# Mutating a minibinder against a Rhodococcus DUF3168 protein

The target was a DUF3168 domain-containing protein from Rhodococcus.

Target sequence: MSALVVPHPAQAVAITAVTERLPTEYANAWVAGEIPDKRRPLMVRITRIPGGGVPHHGATDHANYIVECWAADEPAAERFSTYIGALWRSLPGQWAAGAFIRYAKCTAAYSWPDPDQSRHDQARWQFTAELDIKVD

Starting binder sequence: MERFDIKDDESRDKVMDVVEEIQKKNGKVLKLAPDDEDYIIVVKFASGSFMYIPDVGSFANEEDFKAFLELLKSLQ

Computed backbone of the complex, before any changes:
């Protein structure tokens, strides 16, 4: 009887990969799958989305994500999200949450106004992203 | 400096599997972003991303370096 081969939890891989690699400037940013009850000055929400695939054993798990970045204003959110995108593109060849990342890509970030933006005084910029995660 | 162009995802995965094994042996993470340093090997992937090998010290031994180089040559 063969043992089950279960892909790594792709959302956890992405959250850990970003959290562990934040520079001193952004070290206190919130990075998670959901927004905290008390908003932080800098926040990243990483959400898995459809469009990837769960391949055969020993293959690559193609995980797709939306990455949302909040900061105090539009220029700050653009700078922050642009940095997170560059960080994302540097992930190939690295480990996160016990998983080996074979490839990573993402789109350029764009402004995506939050309907509640005026109540929270934060700008949101986002991009779509992918990780190719080794299964095993 | 030698340059290699890896043109499909299957070939990329073969390269990255070897990179994973080399890093386990050596404890180093290879640079995958450009900087101003000299490199002995540059690999371009189909996505447009690059992998840069700064020197033979990236490998645990000369045999691993030669095997990696032969793999890259075989994928051209």
């Amino acid at each position: 009887m063969s043992a089950l081969v279960v892909p790594h939890p792709a959302q956890a891989v992405a959250i850990t990969a970003v959290t562990e690699r934040l520079p001193t400037e952004y070290a206190n940013a919130w990075v998670a799958g959901e927004i905290p009850d008390k908003r932080r000055p800098l926040m990243v929400r990483i959400t898995r989305i459809p469009g990837g695939g769960v391949p055969h054993h020993g293959a690559t798990d193609h995980a797709n994500y939306i990455v949302e970045c909040w900061a105090a204003d539009e220029p700050a959110a653009e700078r922050f999200s642009t940095y997170i995108g560059a960080l994302w593109r540097s992930l190939p060849g690295q480990w996160a949450a016990g998983a080996f990342i074979r490839y990573a890509k993402c789109t350029a970030a764009y402004s995506w106004p939050d309907p509640d933006q005026s109540r929270h005084d934060q700008a949101r910029w986002q991009f779509t992203a992918e990780l190719d995660i080794k299964v095993d | 400096m030698e340059r290699f162009d890896i043109k499909d995802d299957e070939s990329r995965d073969k390269v990255m599997d070897v990179v994973e094994e080399i890093q386990k042996k050596n404890g180093k993470v290879l640079k995958l972003a450009p900087d101003d340093e000299d490199y002995i090997i540059v690999v371009k992937f189909a996505s447009g991303s690059f992998m840069y090998i700064p020197d033979v010290g990236s490998f645990a031994n000369e045999e691993d370096f030669k095997a990696f180089l032969e793999l890259l040559k075989s994928l051209q």

All structures and effects on binding described here were computed, not measured.

## The binder's first helix and other sites

The first candidate mutated binder Lys24 to Tyr, in the first helix, and was inferior to the starting design by the score. A flexible, positive side chain became aromatic, but neither design could be placed reliably on the target, so no contact explained the difference.

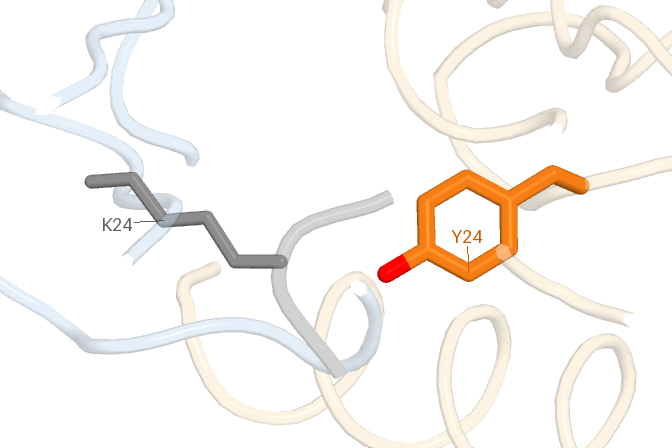
Lys24 to Tyr, with the old binder overlaid on the new pose; old side chains are gray, new ones orange and target residues blue, though none is near enough to appear here. Dashes in these pictures mark polar contacts in a single prediction; some don't hold up in repeat predictions, and the text doesn't count them.

Mutating binder Lys24 to Ala was predicted to impair binding as well. Alanine suits a helix and removes both charge and bulk, yet the binder's position remained uncertain.

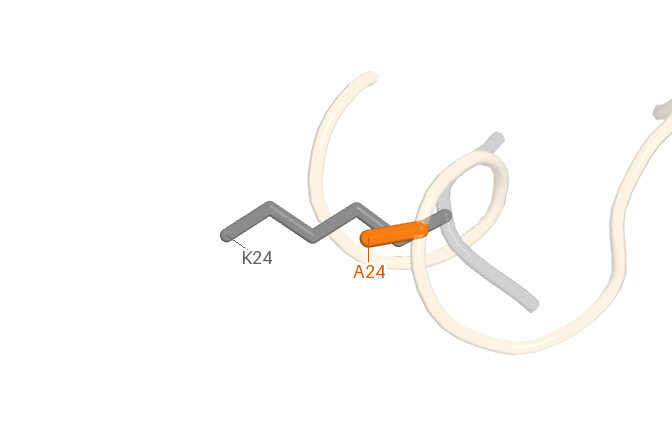
Lys24 to Ala, with the old binder overlaid on the new pose and no target residue close enough to draw.

The next candidate combined Asp13 to Thr, Asp17 to Arg and Glu20 to Gln along the same helix, and it scored below the start. The helix became much less acidic without finding a definite site, and the effects of the separate mutations could not be told apart.

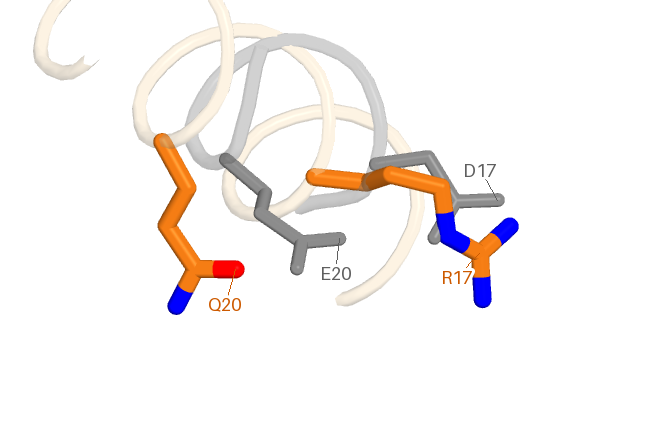
Glu20 to Gln and Asp17 to Arg, with the old binder overlaid on the new pose and no target residue nearby.

Binder Asp17 to Trp also proved inferior by the score. Tryptophan can bury a large surface, but the model gave it no dependable partner.

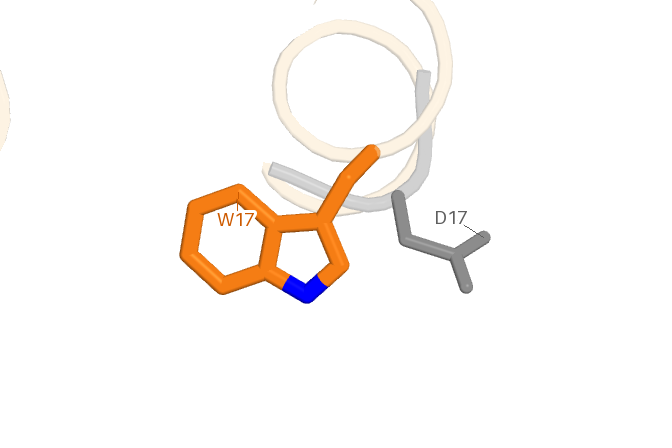
Asp17 to Trp, with the old binder overlaid on the new pose and no target residue within range.

Shortening binder Met16 to Ala, again in the first helix, was predicted to impair binding. It removed a flexible hydrophobic side chain, although the docking was too doubtful to show what had been lost.

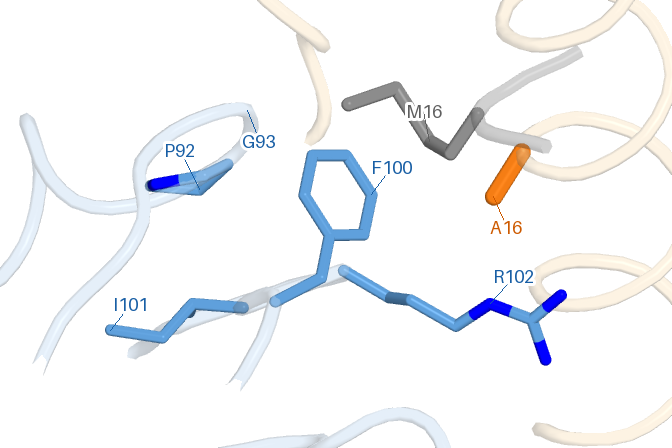
Met16 to Ala, with target Pro92, Gly93, Phe100, Ile101 and Arg102.

A broader candidate mutated binder Asp17 to Pro in the helix, Leu32 to Ile in a loop and Ser49 to Asn in the third strand. By the score, it was inferior to the start. Proline may have disrupted the helix, but without a trustworthy pose or single mutations to compare, that remained a guess.

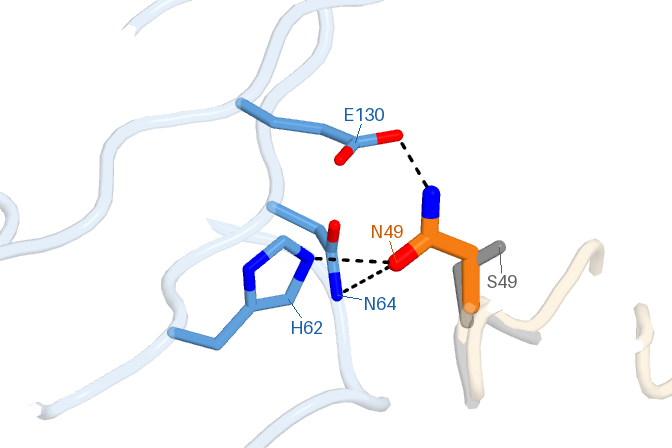
Ser49 to Asn near target His62, Asn64 and Glu130, with the old binder overlaid on the new pose.

With binder Met16 to Gln, predicted binding again weakened. Glutamine is about as long as methionine but polar, and no reliable contacts emerged to show whether that mattered.

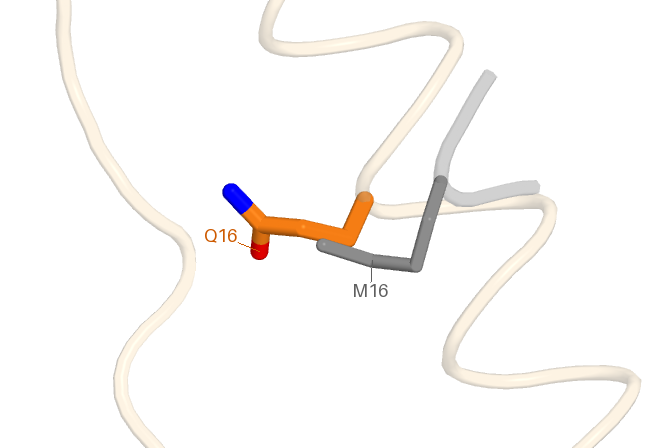
Met16 to Gln, with the old binder overlaid on the new pose and no target residue nearby.

Binder Asp17 to Pro, Lys24 to His and Leu32 to Ile together scored below the start. The helical proline was again a possible cause, but it was not tested alone, and the placement stayed unresolved.

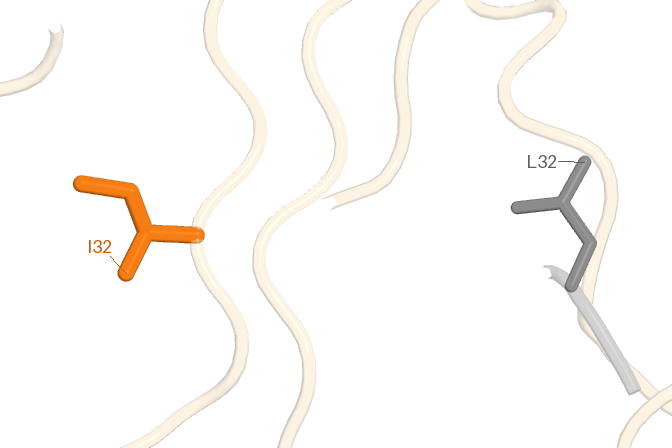
Leu32 to Ile, with the old binder overlaid on the new pose and no target residue close enough to draw.

Mutating binder Asp17 to Tyr was predicted to impair binding. Like tryptophan, this aromatic replacement removed a negative charge and produced no convincing arrangement on the target.

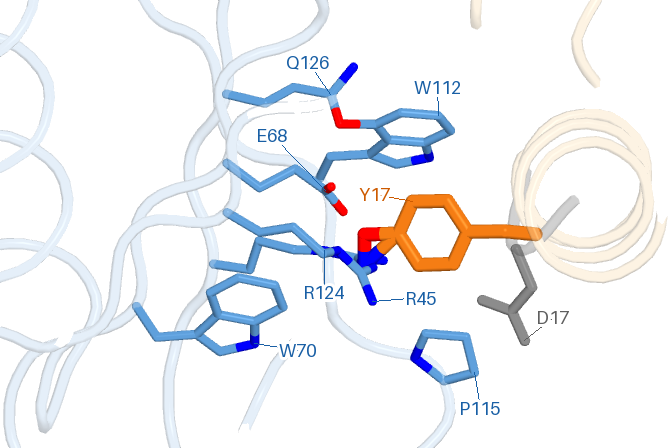
Asp17 to Tyr among target residues including Arg45, Trp70 and Trp112, with the old binder overlaid on the new pose.

Binder Met16 to Arg was inferior by the score, once more without a credible pose. Small, polar and charged replacements had all fared worse, suggesting a preference for methionine's hydrophobic bulk. The starting design remained the incumbent.

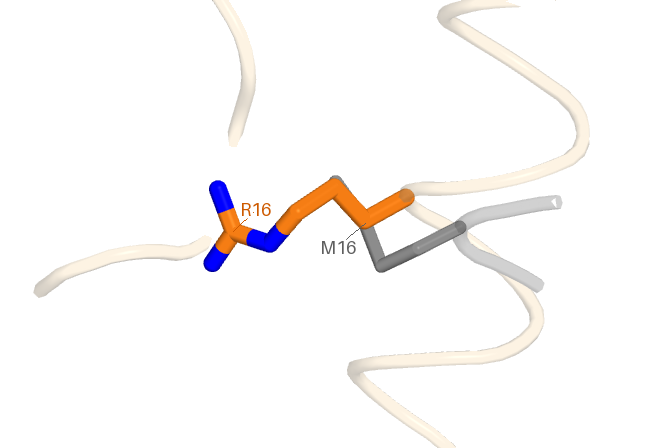
Met16 to Arg, with the old binder overlaid on the new pose and no target residue within range.

## Around target Ser90 and Trp95

The next candidate mutated binder Glu20 to Val in the first helix, Leu32 to Asn in a loop and Phe50 to Tyr in the third strand. It was predicted to improve binding greatly and became the incumbent, carrying all three mutations forward.

The binder now had a well-defined position. Its Val20 rested against target Trp95, Phe100 and Lys134, whose rings and long aliphatic stem could suit a nonpolar side chain. Binder Asn32 lay against target Arg21 and hydrogen-bonded to target Ser90, something a leucine side chain cannot do. Binder Tyr50 formed a backbone-to-backbone hydrogen bond with target Arg89, which did not involve its new hydroxyl. Because the mutations arrived together, none could be credited individually.

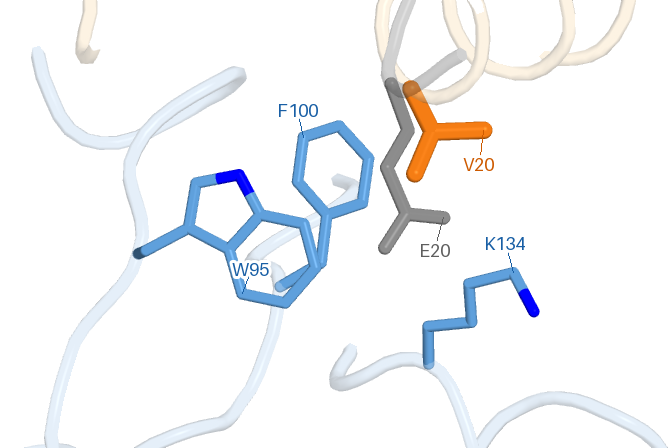
Glu20 to Val, with target Trp95, Phe100 and Lys134.

Mutating binder Lys28 to Pro, in a loop, gave a candidate far inferior to the new incumbent by the score. The lysine had made no persistent contact with the target, yet the defined pose disappeared, so its contacts did not explain the result. Proline restricts the backbone and lacks an amide hydrogen, and it may have altered a loop shape on which neighboring contacts depended.

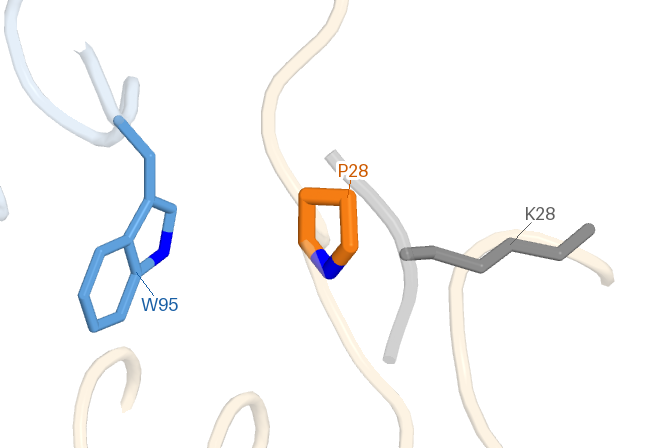
Lys28 to Pro beside target Trp95, with the candidate overlaid on the earlier design's pose.

With binder Asn32 to Ile, the modelled interface deteriorated sharply. Asparagine had touched target Arg21 and bonded to target Ser90, whereas the isoleucine candidate could not be docked reliably. Restoring a hydrophobic residue much like the original leucine thus showed that this position mattered in its own right. A small polar amide probably suited these polar neighbors better, though asparagine may also have favored the loop's conformation.

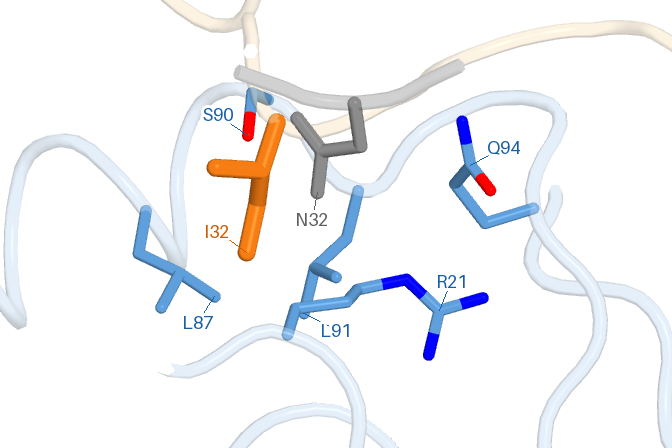
Asn32 to Ile near target Arg21, Leu87, Ser90, Leu91 and Gln94, overlaid on the earlier design's pose.

Binder Gln23 to Glu, in the first helix, was predicted to impair binding severely. Glutamine had hydrogen-bonded to the backbone of target Gly93 and to target Trp95; with glutamate, the binder had no settled position. The two side chains are almost the same shape, but glutamate is charged and normally cannot donate a hydrogen bond. Losing the donor, or placing a charge in a partly sheltered site, could have accounted for the decline.

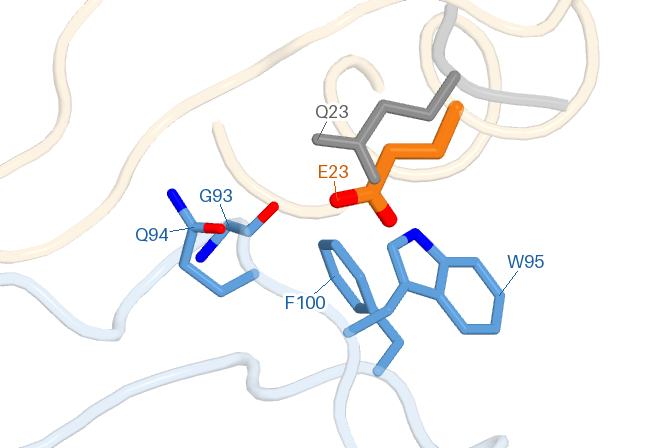
Gln23 to Glu near target Gly93, Gln94, Trp95 and Phe100, overlaid on the earlier design's pose.

## The target strand from Tyr103 to Lys105

Lengthening binder Ser49 to Gln, in the third strand, made the modelled interface much worse. Serine had nestled against target Arg89 and Pro92 while hydrogen-bonding to the backbone of target Ala104. No dependable pose survived the mutation. Glutamine can also form hydrogen bonds, but it was probably too long for such a close approach to the target backbone.

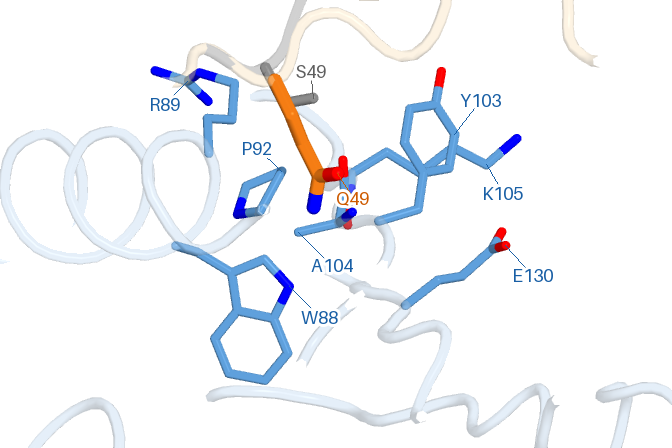
Ser49 to Gln among target residues including Arg89, Pro92, Tyr103 and Ala104, overlaid on the earlier design's pose.

In the adjoining loop, binder Ser47 to Asn was superior by the score and joined the incumbent. Asparagine preserved serine's hydrogen bonds to target Tyr103 and the backbone of target Ala104, along with its packing against Tyr103, but lost contact with target Lys105.

The gains appeared elsewhere. Binder Lys24 and Val29 came to rest on target Trp95, and binder Tyr50 added a hydrogen bond to the backbone of target Ala86. The somewhat larger polar residue may have maintained the local bonding while adjusting how the whole binder sat.

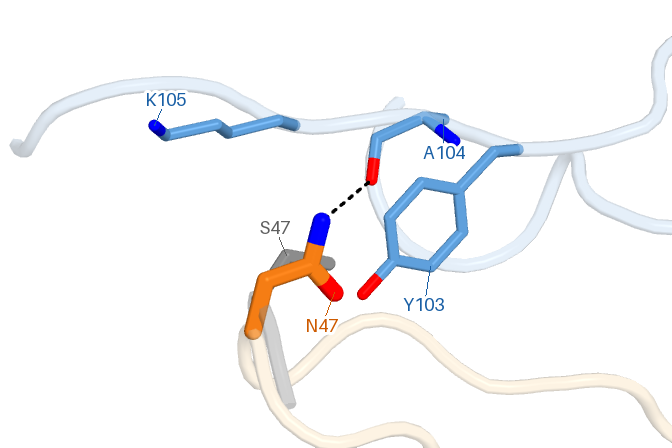
Ser47 to Asn, with target Tyr103, Ala104 and Lys105.

## The aromatic patch beside target Lys134

Binder Val20 to Glu restored the starting residue at that helix position. It was predicted to improve binding, and the candidate became the incumbent. Glutamate kept valine's packing against target Trp95, Phe100 and Lys134 and added a salt bridge to that lysine. Its methylene groups could plausibly meet the rings while its carboxylate reached the positive charge, a benefit that may have outweighed its proximity to negatively charged target Asp136.

More distant contacts shifted too. The backbones of binder Asp13 and Ala46 gained hydrogen bonds to target Arg102 and Tyr103, respectively, and binder Asn47 now touched target Lys105. Meanwhile, binder Val29 left target Trp95, the backbone of binder Asn47 lost its bond to target Tyr103, and binder Asn32 lost its bond to target Ser90. Neither valine nor that Ser90 bond was therefore essential in this background, although both had accompanied the earlier large gain.

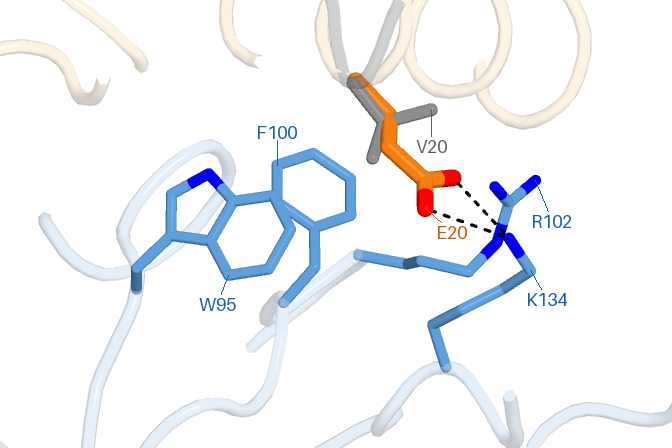
Val20 to Glu, with target Trp95, Phe100, Arg102 and Lys134.

## The whole interface

This last incumbent was the best design overall, far superior to the start by the score and with a confidently modelled interface. It retained Leu32 to Asn, Ser47 to Asn and Phe50 to Tyr.

Final binder sequence: MERFDIKDDESRDKVMDVVEEIQKKNGKVLKNAPDDEDYIIVVKFANGSYMYIPDVGSFANEEDFKAFLELLKSLQ

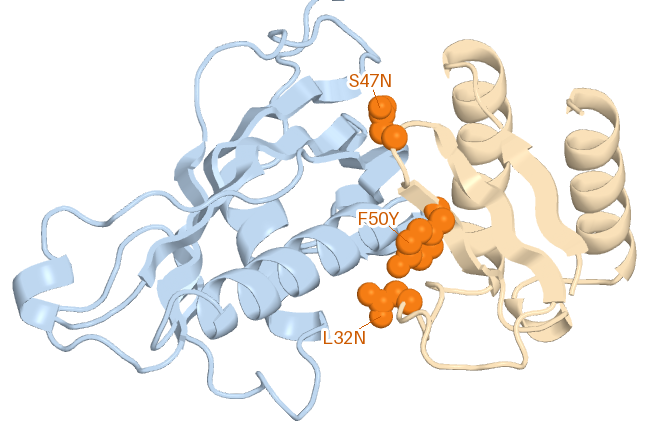
The final complex, with the target pale blue, the binder pale orange and side chains that differ from the start as orange spheres.

The predictions favored a binder helix that combined nonpolar packing with well-placed polar groups. Binder Met16 and Val19 supplied hydrophobic surface against target Phe100, with Met16 also reaching target Pro92, while binder Lys24 and Lys28 lay against target Trp95. Acidic binder Asp13 and Asp17 paired with target Arg102, and binder Glu20 with target Lys134. At binder position 23, a neutral amide was strongly preferred to an acid. The roles of positions 13, 16, 17 and 24 were read from the final model, since their mutations were tested only before a reliable pose existed.

Beyond the helix, the predictions favored compact polar binder residues: Asn32 beside target Arg21, Asn47 at target Tyr103, and Ser49 against the backbone of target Ala104. Binder Phe45 provided aromatic packing on target Pro92 and Tyr103, and binder Tyr50 met target Arg89 and Ser90, though neither was tested alone. The changes they most clearly disfavored were proline at binder position 28, a branched hydrophobic residue at 32, a negative charge at 23 and a longer side chain at 49.